The target was a bacterial YcfA family protein, with this sequence: MSPRLPNITAKEAASAFAKAGFKLVGQRGSHARMKNAEGVQIVIPMHTGDIKRPLLKAAIKQAGLTETEFRKLL

The binder, a nanobody numbered here sequentially along its chain, started as: QVQLQESGGGLVQAGGSLRLSCKASGIILSTMLTTWYRQAPGKERELVALITSNGYPVTVDSVKGRFTISRDNVQNTVYLEMNNLKPEDTAVYYCNAKRLGGKPEYWGQGTQVTVSS

The two are predicted to dock like this:
Amino acid sequence: MSPRLPNITAKEAASAFAKAGFKLVGQRGSHARMKNAEGVQIVIPMHTGDIKRPLLKAAIKQAGLTETEFRKLL
Amino acid sequence: QVQLQESGGGLVQAGGSLRLSCKASGIILSTMLTTWYRQAPGKERELVALITSNGYPVTVDSVKGRFTISRDNVQNTVYLEMNNLKPEDTAVYYCNAKRLGGKPEYWGQGTQVTVSS
Repeated sequence: MSPRLPNITAKEAASAFAKAGFKLVGQRGSHARMKNAEGVQIVIPMHTGDIKRPLLKAAIKQAGLTETEFRKLL
Repeated sequence: QVQLQESGGGLVQAGGSLRLSCKASGIILSTMLTTWYRQAPGKERELVALITSNGYPVTVDSVKGRFTISRDNVQNTVYLEMNNLKPEDTAVYYCNAKRLGGKPEYWGQGTQVTVSS
């Protein structure tokens, strides 16, 4: 019964995480790493196209956001 | 030790305005995600607005154009300005604060908003 996350690109996800206070701190291969002021780190796959949904959900959880909160930052 | 204290609720006629305050002690809201929820009798608690540690504000579509969330870092207080209030806005409003990536999460006791027609 949870609201649906839309399919989004890595750029769109990074923008939403930036609104939540995360900053790009590096990239290792095709994976970008973002970190907030509290030291929380997340990894965003930077492949072309939409982020695979399980990877997006994992990044949201790593950030400490609910999917509802994250969707509001899109 | 940590407290979130909501204030500013009350009884108001439809079309009126209220400003809710969520004042924090023991934590610093500019480092946290702060969210206003509301719960009407017999309904599930629902997110109304949030402001990120970066200061990015969001309101849900049902209150679009009527509610504004903001933060005063000097007073360590988050506000919900509610304009053009409607009877369907009647609820207990709760302030929630959490650090991203970890616990704990904090809740206020709630403040009643009642909008009469």

All structures and binding outcomes described here were predicted by computation, not measured.

The first variant was Thr52Lys/Tyr56Val, in CDR2. Thr52 lay against the target's Lys19 and Ala20 and hydrogen-bonded to the Lys19 backbone, while Tyr56 hydrogen-bonded to Lys19 and rested on both it and the target's Leu73. The variant ranked far worse than the starting design and could not be placed reliably on the target. A long lysine probably fitted poorly beside the like-charged Lys19, and valine lacked the ring's reach, though either edit could have been responsible.

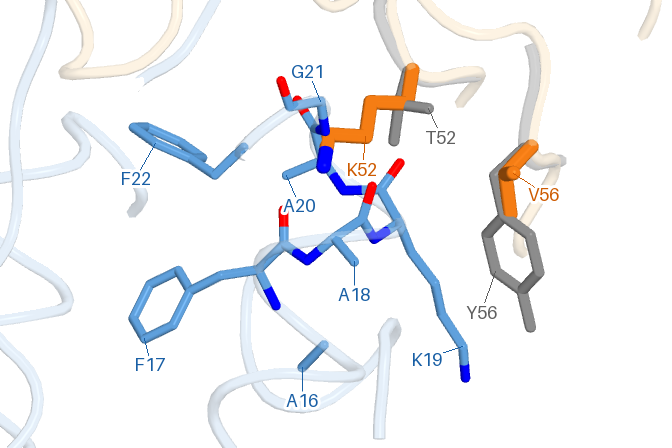
Thr52Lys/Tyr56Val laid onto the earlier pose near the target's Lys19 and Ala20, with old side chains gray, new ones orange and target residues blue. In every panel, a dashed line is a polar contact in that particular model; a bond that most other predictions lack is treated as absent in the text.

Val58Asp/Gly101Gln changed a CDR2 valine that leaned on the target's Lys72 and a CDR3 glycine whose backbone hydrogen-bonded to that of the target's Ala63. The modelled interaction got much weaker, and no dependable binding orientation emerged. Aspartate might have paired with the lysine, but it removed a nonpolar contact, and glutamine may have crowded the close approach of the backbones.

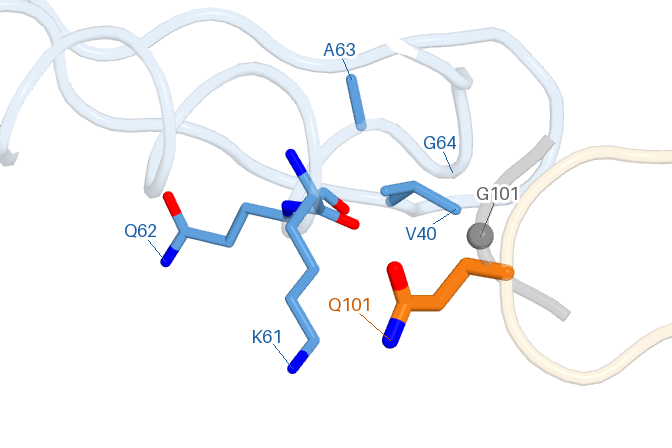
Gly101Gln beside the target's Val40, Gln62 and Ala63.

In Thr31Arg/Pro57Ala, the CDR1 threonine had only grazed the target's Glu38, and the CDR2 proline had no lasting contact. This variant ranked better, and both edits were carried forward. Arg31 still only brushed Glu38 and Ala57 stayed uninvolved, so the contacts did not explain the gain. A positive charge near the glutamate, or a less constrained CDR2 backbone, may have helped.

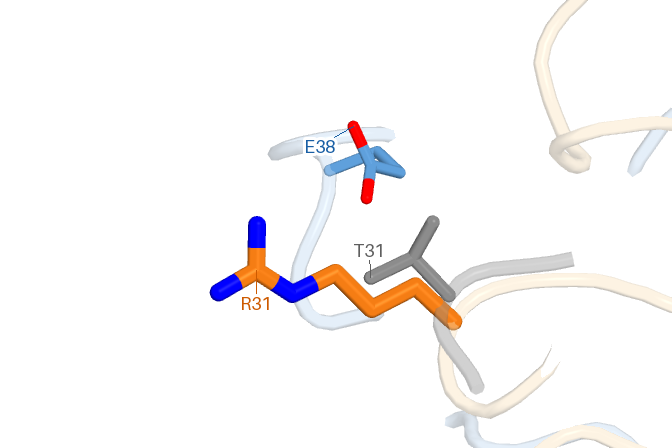
Thr31Arg and the target's Glu38.

Leu50Tyr/Val58Ile enlarged two CDR2 residues facing a target helix, where Leu50 met Glu69 and Lys72, and Val58 also met Lys72. The pair was predicted to weaken binding greatly relative to the best design so far. With no trustworthy model of the complex, crowding against the helix was only a plausible guess.

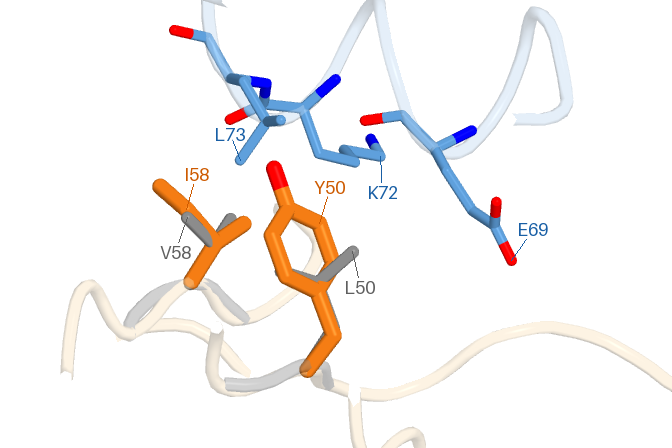
Leu50Tyr/Val58Ile superimposed on the earlier pose, with the target's Glu69, Lys72 and Leu73.

Next came Leu33Thr/Ser53Thr. Leu33 in CDR1 sat against the target's Glu69, and Ser53 in CDR2 skimmed the target's Ala20 and Gly21. The variant ranked far worse, and its position on the target was uncertain. Threonine branches close to the backbone, so it may have been too short to replace leucine and too bulky to replace serine.

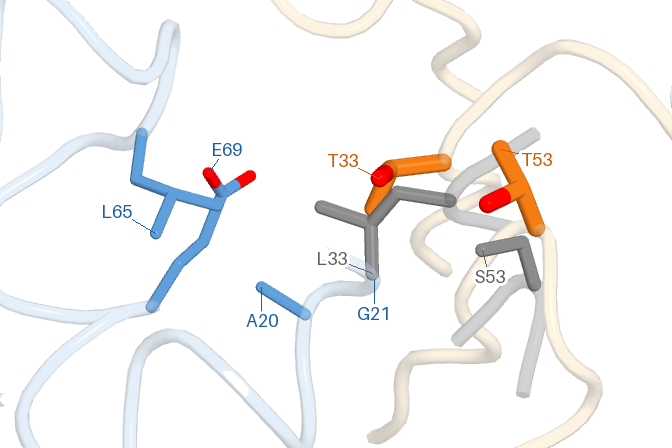
Leu33Thr/Ser53Thr among the target's Ala20, Gly21, Leu65 and Glu69.

Arg99Asn/Gly101Thr altered CDR3, where Arg99 formed a salt bridge with the target's Glu38 and Gly101 made its backbone hydrogen bond to the target's Ala63. Predicted binding fell sharply. Asn99 hardly reached Glu38, and Thr101 lay against the target's Glu38 and Val40 without the backbone bond. The added side-chain contact was apparently a poor exchange for those polar interactions.

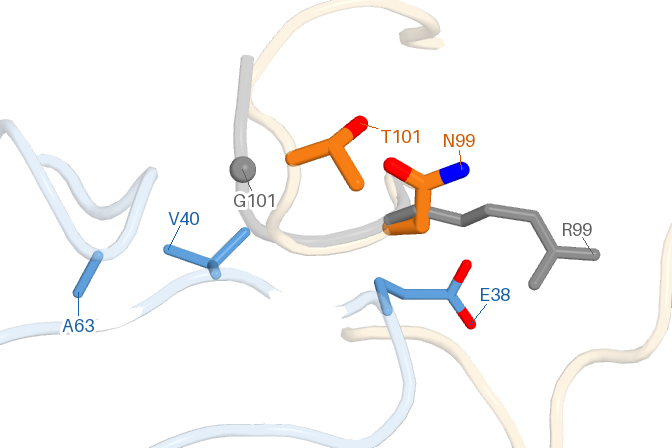
Arg99Asn/Gly101Thr with the target's Glu38, Val40 and Ala63.

Asn54Val/Gly102Leu replaced a CDR2 asparagine that hydrogen-bonded to the backbone of the target's Ala18 and a CDR3 glycine with no regular partner. The modelled interaction got stronger, and this became the best design so far, retaining Arg31 and Ala57. Val54 now rested on the target's Lys19, and Leu102 on its Val40. Lysine has a long hydrocarbon stem beneath its charge, so both edits plausibly buried more nonpolar surface, although their contributions could not be separated.

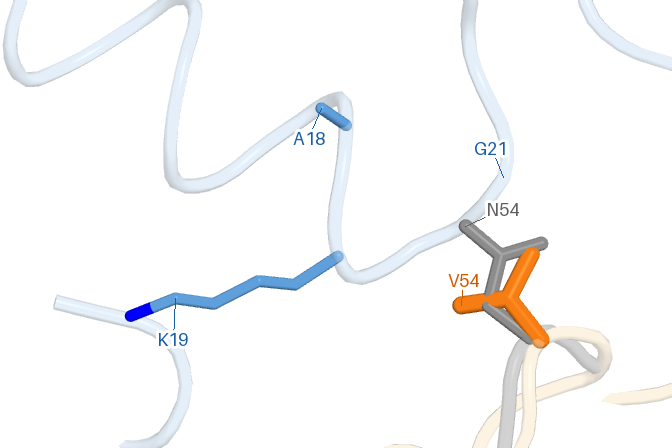
Asn54Val next to the target's Ala18, Lys19 and Gly21.

Tyr56Val/Val58Met changed the ring that spanned the target's Lys19 and Leu73, along with the valine on its Lys72. The variant ranked far below the best design so far and gave no reliable arrangement of the complex. Both variants containing Val56 had now behaved this way, suggesting that a small side chain could not bridge the two target helices, though each carried another edit.

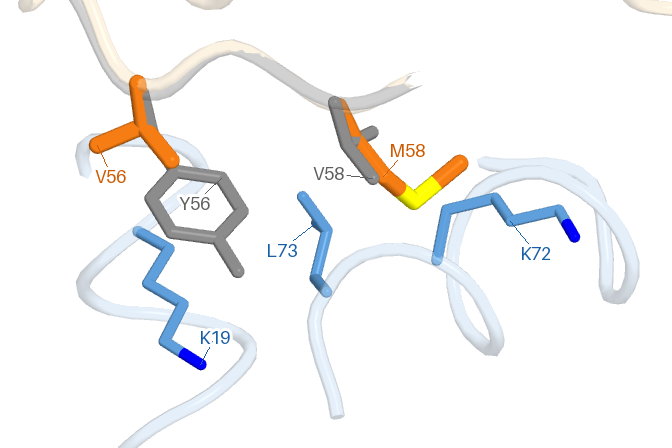
Tyr56Val/Val58Met overlaid on the earlier pose, near the target's Lys19, Lys72 and Leu73.

Ser53Gly/Leu100Trp involved the serine near the target's Ala20 and Gly21, and a CDR3 leucine that nestled against the target's Ala20 and Leu65 while its backbone hydrogen-bonded to the target's Asn36. Binding was predicted to be much weaker. Gly53 lost touch with the target. Trp100 kept the nonpolar contacts and added the target's Phe22 but lost the hydrogen bond, while the binder's Arg31 settled against Glu38. The large indole may have displaced the loop, or glycine may have loosened CDR2.

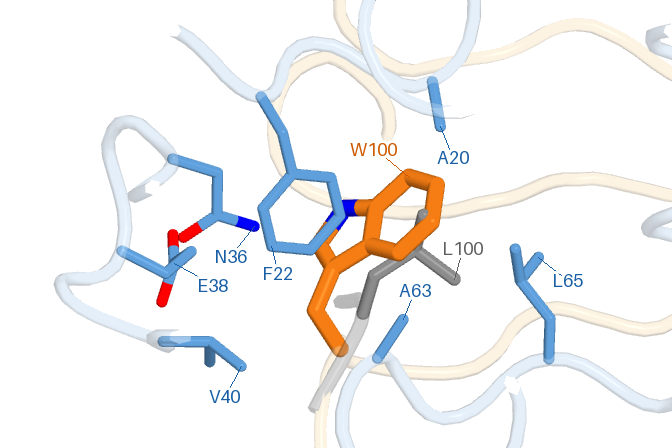
Leu100Trp amid the target's Ala20, Phe22, Asn36 and Leu65.

Leu33Thr/Leu102Phe exchanged the leucines that contacted the target's Glu69 and Val40, respectively. It ranked worse. Phe102 covered the target's Glu38 as well as Val40, but Thr33 made no consistent contact. Elsewhere, the binder's Leu50 left the target's Lys72, and Leu100 lost its bond to Asn36. Shortening residue 33 probably removed support at Glu69, although the phenyl ring could also have shifted CDR3.

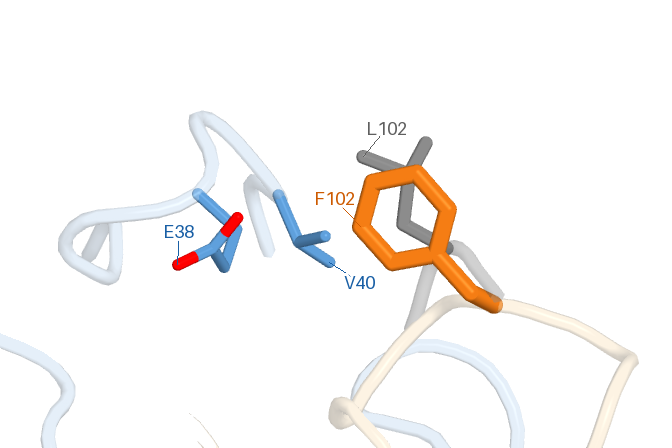
Leu102Phe by the target's Glu38 and Val40.

With Tyr56Trp/Arg99Glu, the edits fell on the tyrosine lying across the target's Lys19 and Leu73 and the arginine paired with its Glu38. The modelled interaction weakened. Trp56 kept Lys19 but not Leu73, and Glu99 placed a negative charge close to Glu38. Repulsion in place of a salt bridge was a likely cost, perhaps compounded by the poorer fit of the larger ring.

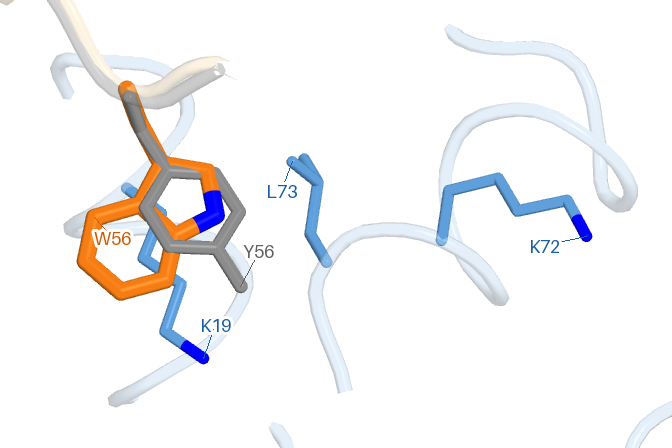
Tyr56Trp with the target's Lys19, Lys72 and Leu73.

Leu50Phe/Leu100Asn replaced the leucine on the target's Glu69 and Lys72 and the one on its Ala20 and Leu65. Together the edits were predicted to weaken binding. Phe50 held its contacts and also reached the target's Leu73. Asn100 kept the backbone bond to Asn36 but traded Ala20 and Leu65 for the target's Phe22. A polar amide seemed ill suited to that greasy patch, though the extra bulk at position 50 could not be ruled out.

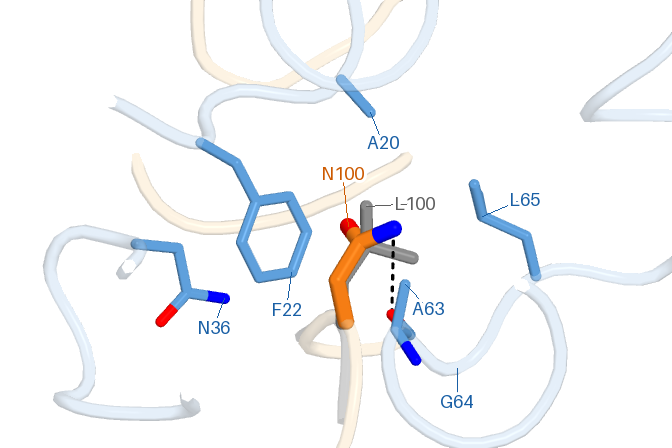
Leu100Asn among the target's Ala20, Phe22, Asn36 and Leu65.

Arg31Phe/Val58Phe put rings in place of Arg31, which in the best design so far formed a salt bridge with the target's Glu38, and Val58, which touched its Lys72. This variant ranked much worse. Phe31 only grazed Glu38, while Phe58 stayed on Lys72. The binder's Tyr56 gained a hydrogen bond to the Lys72 backbone, but Leu50 lost the target's Glu69 and Leu100 its bond to Asn36. The missing charge may have mattered, and the scattered changes suggested that added bulk had shifted the binder.

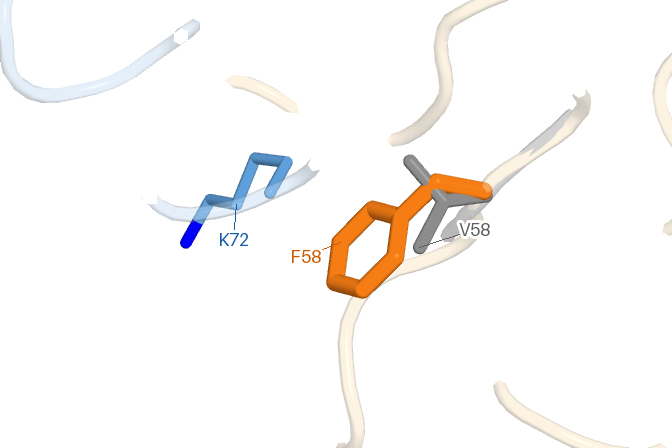
Val58Phe and the target's Lys72.

Tyr56Phe/Gly101Leu removed the hydroxyl from the ring on the target's Lys19 and Leu73, and added a side chain to the glycine bonded to its Ala63. A large drop in predicted binding followed. Phe56 preserved the ring's contacts, whereas Leu101 lay on the target's Glu38 and Val40 without the backbone bond, and the binder's Arg31 lost its salt bridge. The resemblance to Thr101 made loss of the glycine the likelier cause.

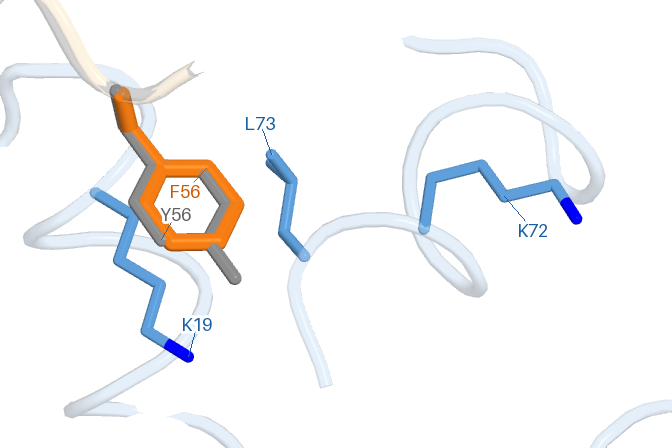
Tyr56Phe beside the target's Lys19, Lys72 and Leu73.

Leu33Ile/Ser53Asp revisited the leucine against the target's Glu69 and the serine at the edge of its Ala20 and Gly21. The modelled interaction became far weaker. Ile33 left Glu69 and merely brushed the target's Leu65, Asp53 remained peripheral, and the binder's Leu50 and Val58 both came away from Lys72. Since isoleucine is as hydrophobic as leucine, shape may have mattered at position 33, although an unpaired charge at 53 could also have been costly.

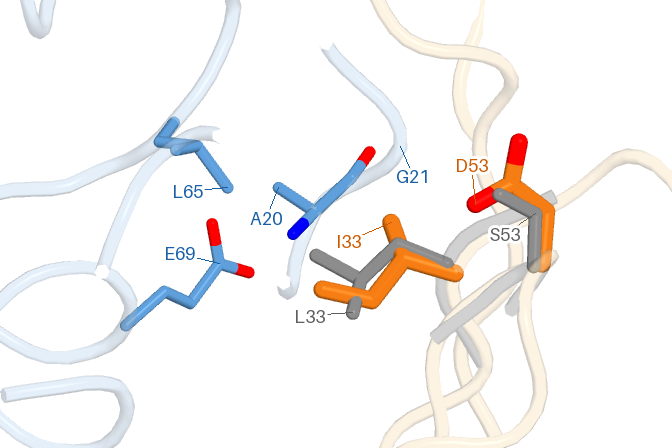
Leu33Ile/Ser53Asp with the target's Ala20, Gly21, Leu65 and Glu69.

In Thr52Pro/Leu102Lys, the threonine had hydrogen-bonded to the backbone of the target's Lys19, and the leucine had covered its Val40. The result ranked far worse. Pro52 still sat against Lys19 and Ala20 but could not donate a hydrogen bond. Lys102 moved to the target's Glu38, and the binder's Tyr56 slipped off Leu73. Proline probably disturbed the seating of CDR2, with an unknown contribution from the lysine.

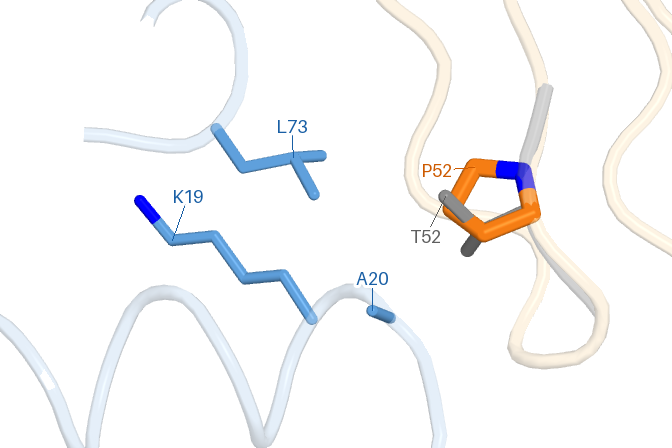
Thr52Pro near the target's Lys19, Ala20 and Leu73.

Leu100Met/Leu102Arg changed both CDR3 leucines, the first on the target's Ala20 and Leu65 and the second on its Val40. The ranking was essentially unchanged, and the edits were not kept. Met100 contacted the target's Phe22, Ala63 and Leu65 without the Asn36 bond, Arg102 just reached its Lys61, and the binder's Arg31 lost its salt bridge. Flexible, nonpolar methionine seemed a fair substitute for leucine, and the lost interactions were either modest in value or compensated.

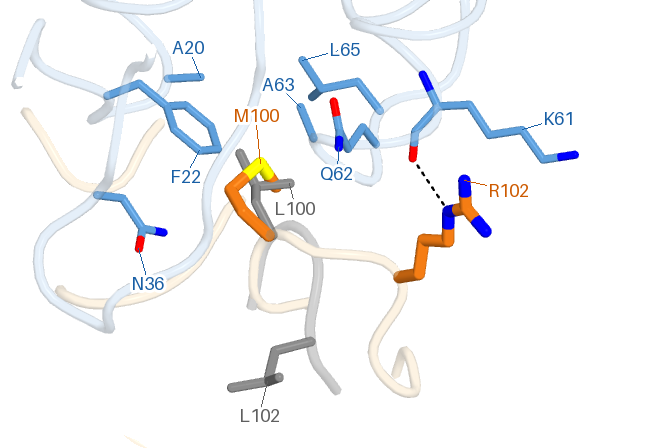
Leu100Met/Leu102Arg alongside the target's Phe22, Lys61, Ala63 and Leu65.

Ser53His/Lys98Arg altered the serine skirting the target's Ala20 and Gly21, and a CDR3 lysine that hydrogen-bonded to the backbone of the target's Gly64 and formed a salt bridge with its Glu69. The pair was predicted to weaken binding substantially. Yet Arg98 kept both interactions, His53 rested on Gly21, and elsewhere only the contact between the binder's Leu50 and Lys72 disappeared. These contacts did not account for so large a drop.

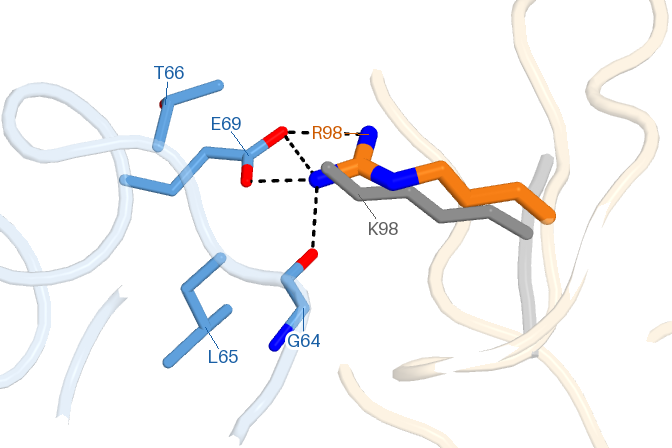
Lys98Arg with the target's Gly64, Leu65, Thr66 and Glu69.

Val54Ile/Lys98Ser lengthened the valine on the target's Lys19 and shortened the lysine linking its Gly64 and Glu69. This variant ranked far worse. Ile54 maintained the Lys19 contact, but Ser98 no longer engaged the target, and the binder's Leu50 lost Lys72. Removal of the lysine's salt bridge and hydrogen bond was the most likely explanation.

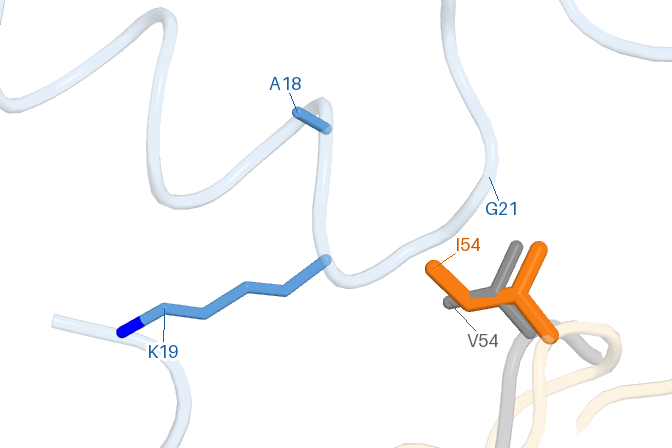
Val54Ile by the target's Ala18, Lys19 and Gly21.

The best design overall was Thr31Arg/Asn54Val/Pro57Ala/Gly102Leu, which ranked far better than the start and had a confidently predicted interface. Its sequence was: QVQLQESGGGLVQAGGSLRLSCKASGIILSRMLTTWYRQAPGKERELVALITSVGYAVTVDSVKGRFTISRDNVQNTVYLEMNNLKPEDTAVYYCNAKRLGLKPEYWGQGTQVTVSS

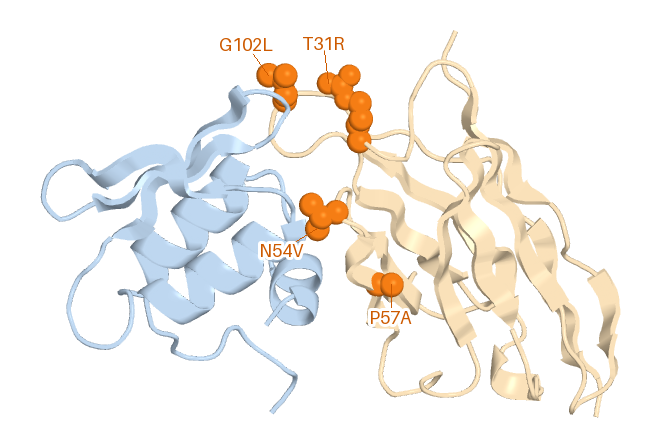
The whole final complex, with the target pale blue, the binder pale orange and side chains that differ from the start as orange spheres.

Taken together, the predictions favored a binder that laid closely fitting, mostly nonpolar side chains against the target's helices: Leu33 on Glu69, Leu50 on Glu69 and Lys72, Val58 on Lys72, Val54 on Lys19, and the Tyr56 ring across Lys19 and Leu73. The framework's Leu47, never edited, also met the target's Thr68. In CDR3, they favored a medium-sized hydrophobic residue, leucine or perhaps methionine, at position 100 against the target's Leu65. Leu102 on the target's Val40 accompanied a gain but appeared replaceable.

The favored polar anchors were the binder's Thr52 hydroxyl on the target's Lys19 backbone, Lys98 between the target's Gly64 and Glu69, and Gly101 backbone to backbone with the target's Ala63. Positive charge suited the target's Glu38, supplied by Arg99 and, less critically, Arg31.

The predictions went against variants that added a side chain at binder position 101, put an acid at 99, shortened 56 or 98, enlarged 50 or 58, made 100 polar or very bulky, or replaced Leu33, Thr52 or Ser53. Because edits always came in pairs, each of these preferences remained an inference. Extra contacts from larger residues often accompanied weaker predicted binding, and the gains came in variants that left the central anchors intact.